Sequence edits in a minibinder against a Brevibacterium nucleotidyl transferase domain

The target was a polymerase nucleotidyl transferase domain-containing protein from Brevibacterium.

Target sequence: MRSEAESEMLRLVRSHASELIDSLAELGGRDISVFGSVARGEDGPDSDVDLLVDLDESVGLFRLLEMRAVAEQILGRKVDVIPRRDLKAEVLEAALLDEYRL

Starting binder: MSEEELDLDVDEVMELFFKKQDKLREKYGDDGDEIIEMIYSFLRSLKRRKKIIMPDELKKRLREILKIIND

Co-folded model of the target and the binder:
């Protein structure tokens, strides 16, 4: 069994990738990746979708909150949007090994 | 007193937000329930992830929320 092919959540995110990319770009978010349990195929039915993004410098709190809300609307699930610059360097390095880039 | 000198804690900001949420809800009108839930969900995310976030970036996010609470 191919573990990557068995994740329904990763497949859901892939099927909406263009919409996610376009909607978040309008809000100032770029270079979207799936991170965490979904990217590793370790998700369950109630798992959140964790997205890594790069933010334009002008993006403030409300834009970030809007990104979370729009992604949740698109995917129909809880989504966490995590700016790469917020992560500690060693955490980011580990995340980049397992991420699924959109 | 400079806000940059405060050692912000996620739990303290969550407590302030809880105390002010009714006033904030009224401020945002029909969108109030959604905005309050979005902020609370974000604070829970920060609390869950505080060990993996750069301290200066965590402070920045908490200061942004405090600005909303105090407006």
């Amino acid at each position: 069994m191919r573990s990557e092919a068995e994740s329904e959540m990763l497949r859901l995110v892939r099927s909406h990738a263009s919409e996610l990319i376009d909607s978040l770009a309008e809000l100032g978010g770029r270079d979207i990746s799936v991170f965490g349990s979904v990217a590793r195929g370790e998700d369950g039915p109630d798992s959140d979708v964790d997205l890594l993004v790069d933010l334009d410098e002008s993006v403030g709190l409300f834009r970030l909150l809007e990104m979370r809300a729009v992604a949740e609307q698109i995917l129909g699930r809880k989504v966490d949007v995590i700016p790469r610059r917020d992560l500690k360097a060693e955490v980011l390095e580990a995340a980049l090994l397992d991420e699924y880039r959109l | 007193m400079s806000e940059e000198e405060l050692d912000l804690d996620v739990d303290e900001v969550m407590e302030l937000f809880f105390k002010k949420q009714d006033k904030l809800r009224e401020k945002y009108g029909d969108d109030g329930d959604e905005i309050i839930e979005m902020i609370y969900s974000f604070l829970r995310s920060l609390k869950r992830r505080k060990k993996i976030i750069m301290p200066d970036e965590l402070k920045k996010r908490l200061r942004e929320i405090l600005k909303i609470i105090n407006d």

All structures and binding effects were computed, not measured.

1. The variant combining isoleucine 65 to threonine with isoleucine 68 to valine looked like a large step backward in predicted binding. In the binder's third helix, Ile68 had rested against target Leu61 and Phe62, whereas valine reached only Phe62. Position 65 grazed target Leu61 with either residue. Less nonpolar cover for this patch may have contributed.

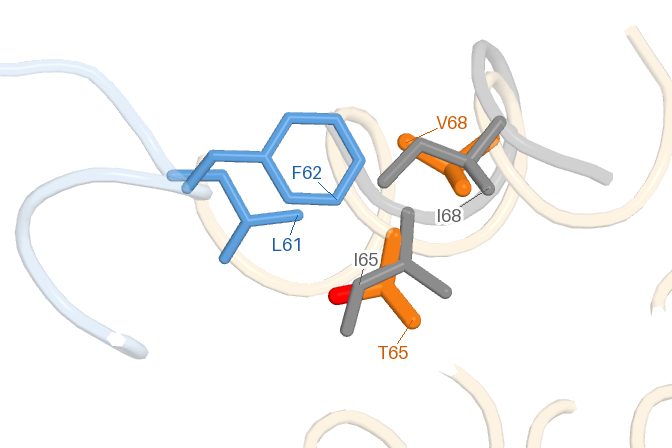
Isoleucine 65 to threonine and isoleucine 68 to valine beside target Leu61 and Phe62, with old side chains gray, new ones orange and target residues blue. Only one of the repeated predictions is pictured each time, with dashes for its possible hydrogen bonds; the text counts only contacts that most of the models share.

2. With tyrosine 28 to leucine and isoleucine 52 to threonine, the binder was predicted to engage the target far less strongly than the parent sequence. Binder Tyr28 had only brushed target Phe62, while Ile52, ending the second helix, had contacted target Leu87 and Val91 and formed a backbone hydrogen bond with Lys88. The variant could not be placed reliably, leaving the cause unresolved.

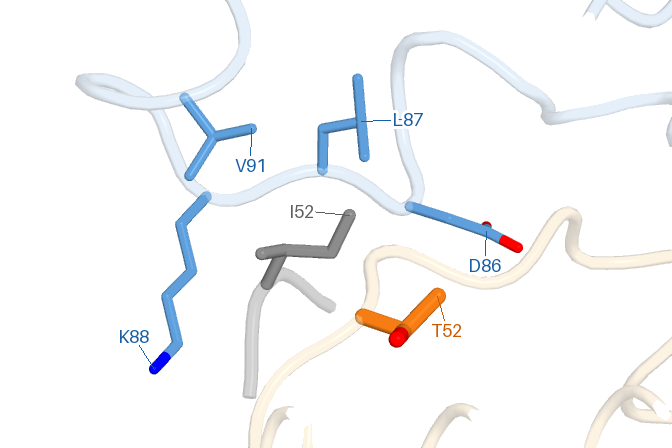
Isoleucine 52 to threonine, overlaid on the parent pose, with target Asp86, Leu87, Lys88 and Val91.

3. Serine 41 to tyrosine with isoleucine 52 to aspartate was expected to impair engagement severely. The edits removed the binder hydroxyl that had bonded to target Arg68 and introduced a charge near target Leu87 and Val91. No dependable binding geometry emerged to show which mattered.

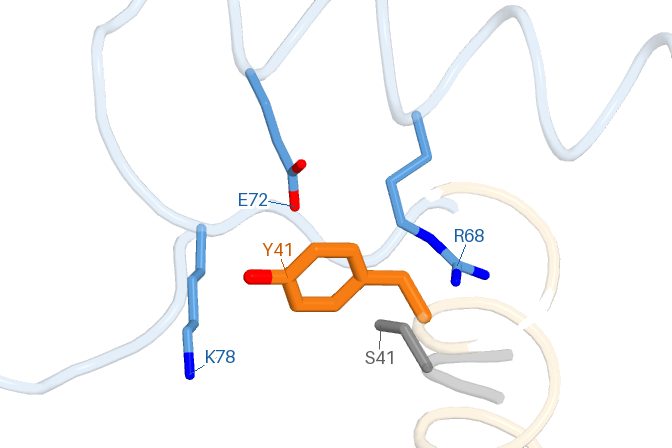
Serine 41 to tyrosine, with target Arg68, Glu72 and Lys78.

4. Serine 41 to lysine and glutamate 57 to methionine were evaluated together, and the prediction was favorable. In the binder's second helix, Lys41 traded serine's hydrogen bond for packing against target Arg68 and a salt bridge to Glu72. Binder Met57 kept glutamate's contact with target Asp86 without its like charge. Either change could have helped, and both were carried into the parent sequence.

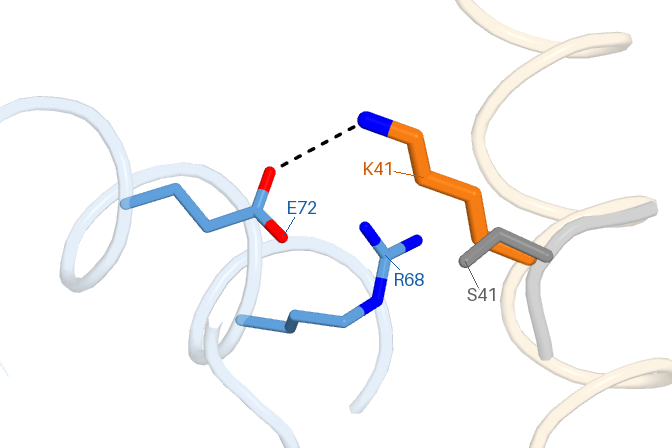
Serine 41 to lysine, with target Arg68 and Glu72.

5. Applied to the new parent sequence, glutamate 34 to arginine with isoleucine 52 to glutamate strongly disfavored modelled binding. Binder Glu34 had made no stable contact, whereas Ile52 had lain against target Leu87 and Val91. Both edits added positive or negative charge locally, but the complex was too uncertain to interpret.

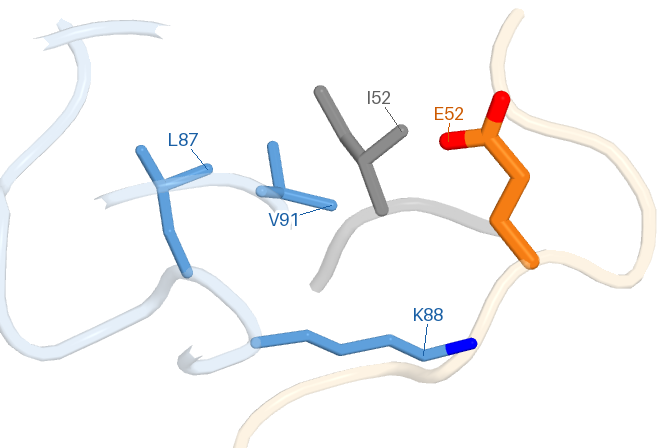
Isoleucine 52 to glutamate, overlaid on the parent pose, with target Leu87, Lys88 and Val91.

6. Lysine 41 to tyrosine with methionine 54 to histidine looked like a step backward in the predictions. Binder Tyr41 still lay against target Arg68 but lost the salt bridge to Glu72. In the binder's loop, His54 retained the backbone bond to target Asp86 but not methionine's contact with Lys88. The lost charge pair was one plausible cause.

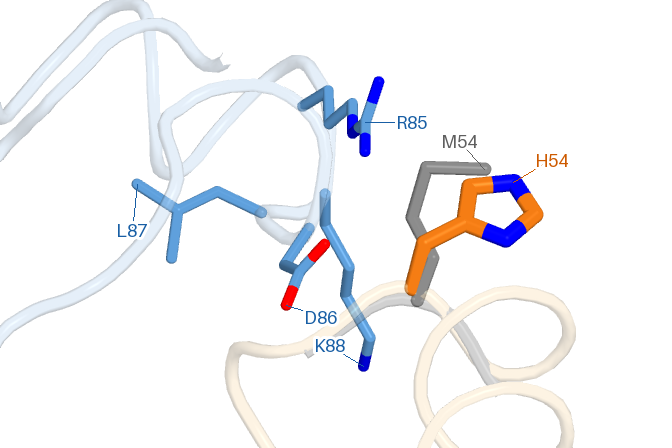
Methionine 54 to histidine, with target Arg85, Asp86, Leu87 and Lys88.

7. The variant carrying serine 45 to alanine and isoleucine 53 to phenylalanine was predicted to engage about as strongly as the parent sequence. Binder Ala45 gave up a hydrogen bond to target Asp80, and binder Arg49 lost contact with target Ile82. Phe53 in the binder's loop reached target Leu87 as well as Asp86, possibly offsetting these losses.

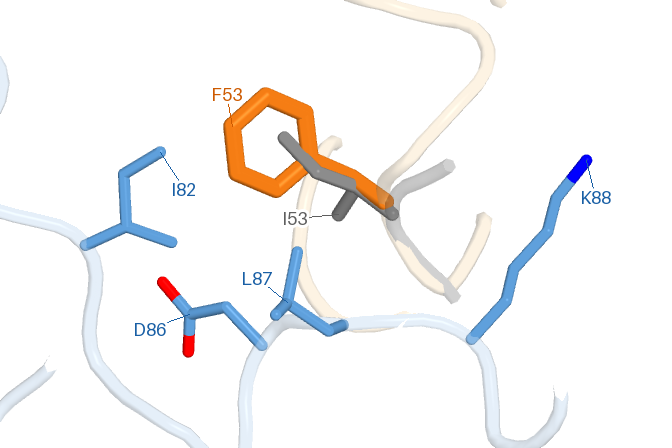
Isoleucine 53 to phenylalanine, with target Ile82, Asp86, Leu87 and Lys88.

8. With isoleucine 52 to glutamate and methionine 57 to glutamate, engagement was expected to be greatly impaired. The arrangement of the complex became uncertain. Binder position 57 regained the acid that had sat beside target Asp86, so repulsion may have compounded the replacement of Ile52, which had contacted target Leu87 and Val91.

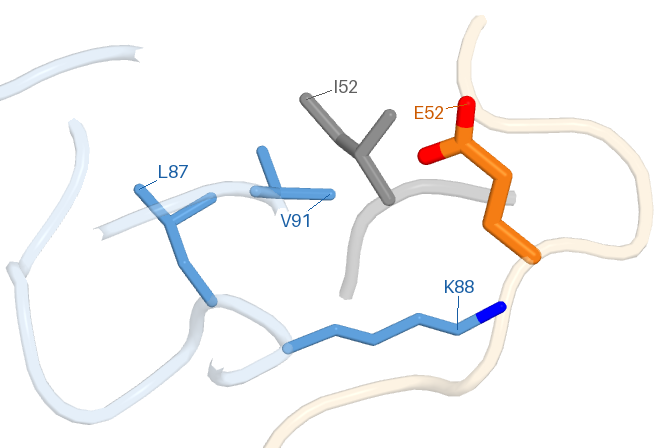
Isoleucine 52 to glutamate, overlaid on the parent pose, with target Leu87, Lys88 and Val91.

9. Proline 55 to alanine and arginine 61 to lysine received a strongly unfavorable prediction, without a reliable model of the complex. Binder Pro55 had only skimmed target Lys88, and binder Arg61 had formed a salt bridge with target Asp86, near Arg85. Lysine preserved the charge, so arginine's shape or proline's rigidity at the start of the third helix may have mattered.

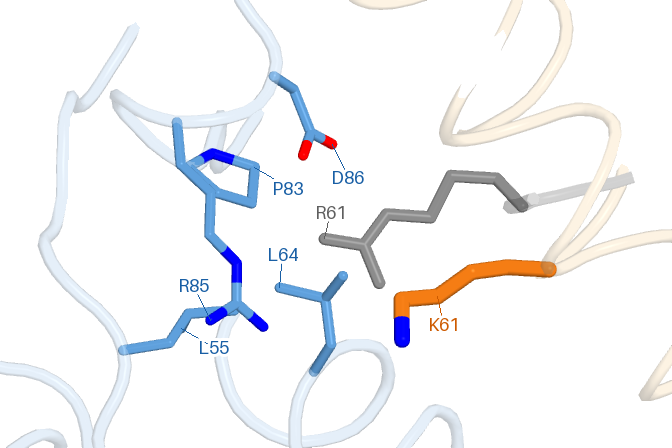
Arginine 61 to lysine, overlaid on the parent pose, with target Leu55, Leu64, Pro83, Arg85 and Asp86.

10. Applied to the parent sequence, lysine 51 to aspartate with isoleucine 52 to glutamate favored predicted binding. Both binder positions kept their backbone hydrogen bonds to target Lys88, and Glu52 still touched target Val91, though not Leu87. Added negative charge near Lys88 may have helped, although no new salt bridge appeared. Glu52 had fared badly in variants 5 and 8, so its effect apparently depended on the accompanying edit. Both edits were carried forward.

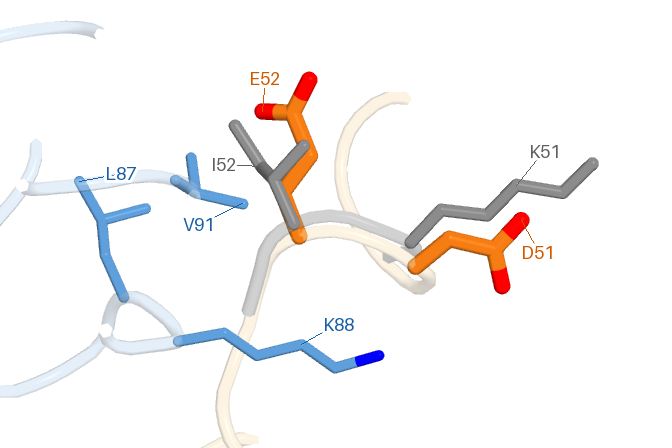
Lysine 51 to aspartate and isoleucine 52 to glutamate, with target Leu87, Lys88 and Val91.

11. Arginine 49 to glutamine with glutamate 64 to leucine looked like a major setback for computed binding. Binder Arg49 had bridged target Asp50 and Asp80 while leaning on Ile82, and binder Glu64 had contacted target Leu61. Neutral glutamine could not replace those salt bridges, a plausible reason why the variant found no well-defined placement, though Leu64 may also have contributed.

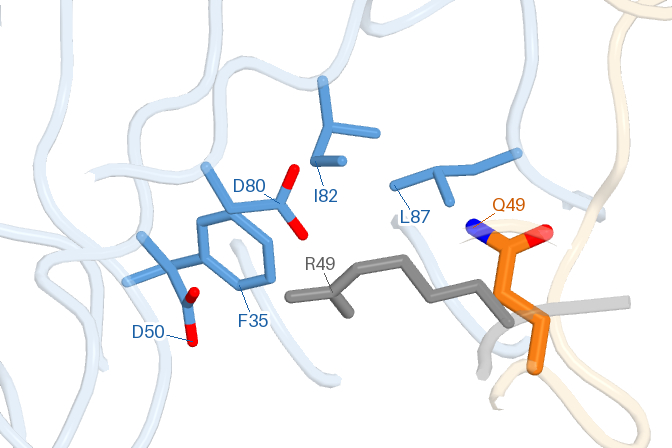
Arginine 49 to glutamine, overlaid on the parent pose, with target Phe35, Asp50, Asp80, Ile82 and Leu87.

12. With glutamate 34 to arginine and arginine 44 to lysine, the binder was predicted to engage about as strongly as the parent sequence. Binder Arg34 gained a salt bridge to target Glu66, while position 44 made no lasting contact before or after. The new pair may have been too exposed to add much.

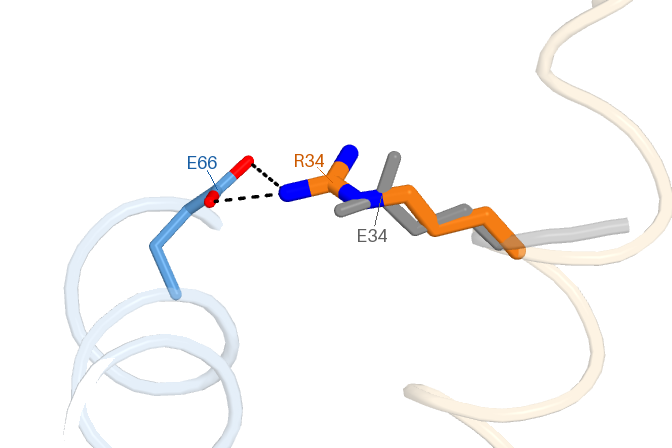
Glutamate 34 to arginine, with target Glu66.

13. Glutamate 52 to glutamine with arginine 61 to leucine was expected to impair engagement. Binder Gln52 retained the contacts with target Lys88 and Val91, but binder Leu61 lost the salt bridge to target Asp86. Binder Ile35, Lys41 and Ile65 also lost packing contacts, while Phe42 gained one. The missing bridge was a reasonable suspect, although the charge at position 52 was removed too.

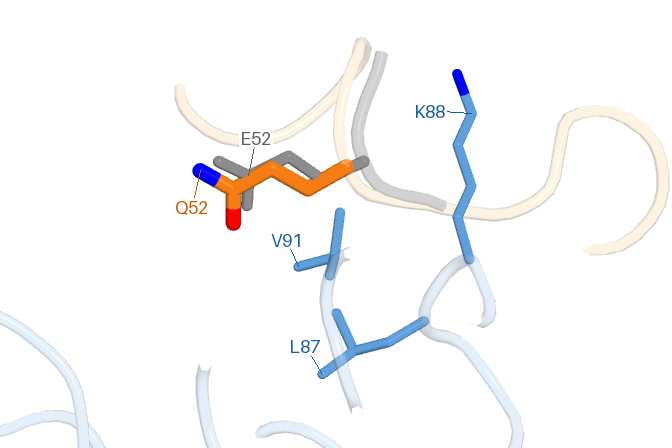
Glutamate 52 to glutamine, with target Leu87, Lys88 and Val91.

14. For isoleucine 53 to histidine with glutamate 64 to tyrosine, the prediction was strongly unfavorable, and the binder's placement was unresolved. Binder Ile53 had contacted target Asp86, and binder Glu64 target Leu61. Both variants replacing Glu64 fared badly, hinting that it mattered, but neither isolated it.

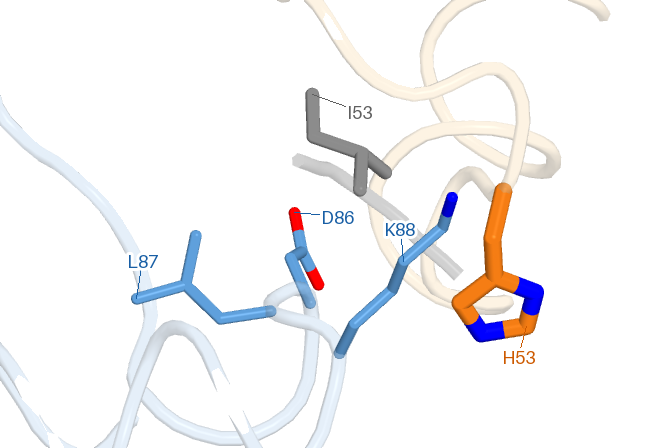
Isoleucine 53 to histidine, overlaid on the parent pose, with target Asp86, Leu87 and Lys88.

15. Methionine 54 to alanine with isoleucine 68 to valine was roughly neutral for predicted binding. Binder Ala54 lost contact with target Leu87 and Lys88 but kept the backbone bond to Asp86, suggesting that the main chain mattered most here. Binder Val68 again touched only target Phe62. Its tolerance pointed to Thr65 as the costlier edit in variant 1, although the parent sequences differed.

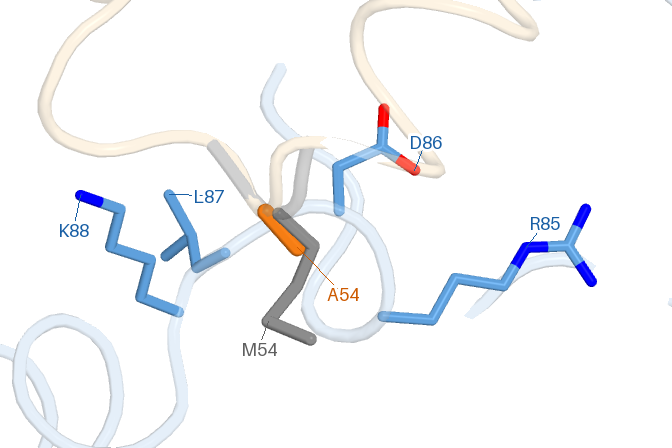
Methionine 54 to alanine, with target Arg85, Asp86, Leu87 and Lys88.

16. Glutamate 34 to arginine with isoleucine 35 to valine looked like a wash in the predictions. Binder Arg34 again paired with target Glu66 without evident benefit, and the smaller binder Val35 preserved the contact with target Phe62.

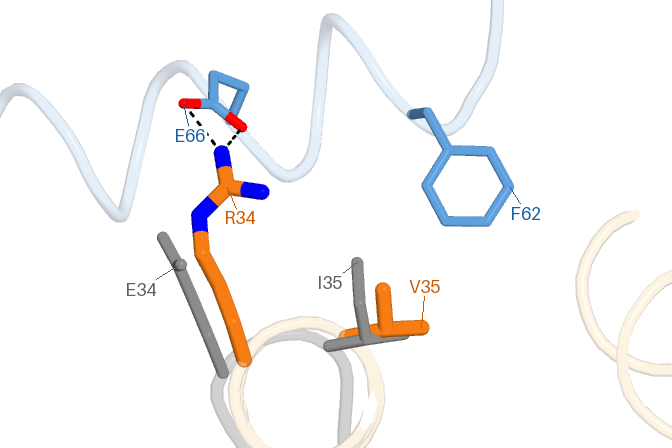
Glutamate 34 to arginine and isoleucine 35 to valine, with target Phe62 and Glu66.

The best design was variant 10, carrying serine 41 to lysine, lysine 51 to aspartate, isoleucine 52 to glutamate and glutamate 57 to methionine. Its interface was modelled with confidence, and its predicted binding was far better than the starting binder's.

Final binder: MSEEELDLDVDEVMELFFKKQDKLREKYGDDGDEIIEMIYKFLRSLKRRKDEIMPDMLKKRLREILKIIND

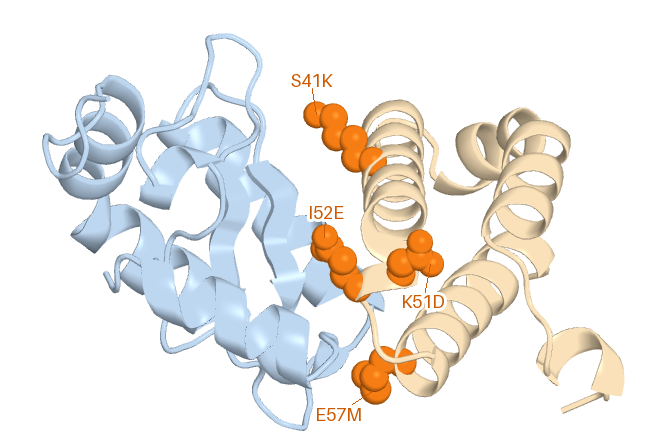
The whole final complex, with the target pale blue, the binder pale orange and side chains differing from the start as orange spheres.

The predictions favored nonpolar binder residues at 35, 38, 42, 65 and 68 over the target helix bearing Leu61, Phe62, Leu64 and Leu65, with valine tolerated at 35 and 68. They favored positive binder residues opposite target acids: Lys41 at Glu72, Arg48 at Asp48 and Asp80, Arg49 at Asp50 and Asp80, and Arg61 at Asp86. Binder positions 51, 52 and 54 held target Asp86 and Lys88 through backbone bonds, with acids favored as a pair at 51 and 52 and a nonpolar residue at 53. Since all edits came in pairs, individual preferences remained inferences. On that basis, the predictions argued against an acid at binder position 57, tyrosine at 41, threonine at 65, changing Ile52 without Asp51, and replacing Arg49, Pro55, Arg61 or Glu64.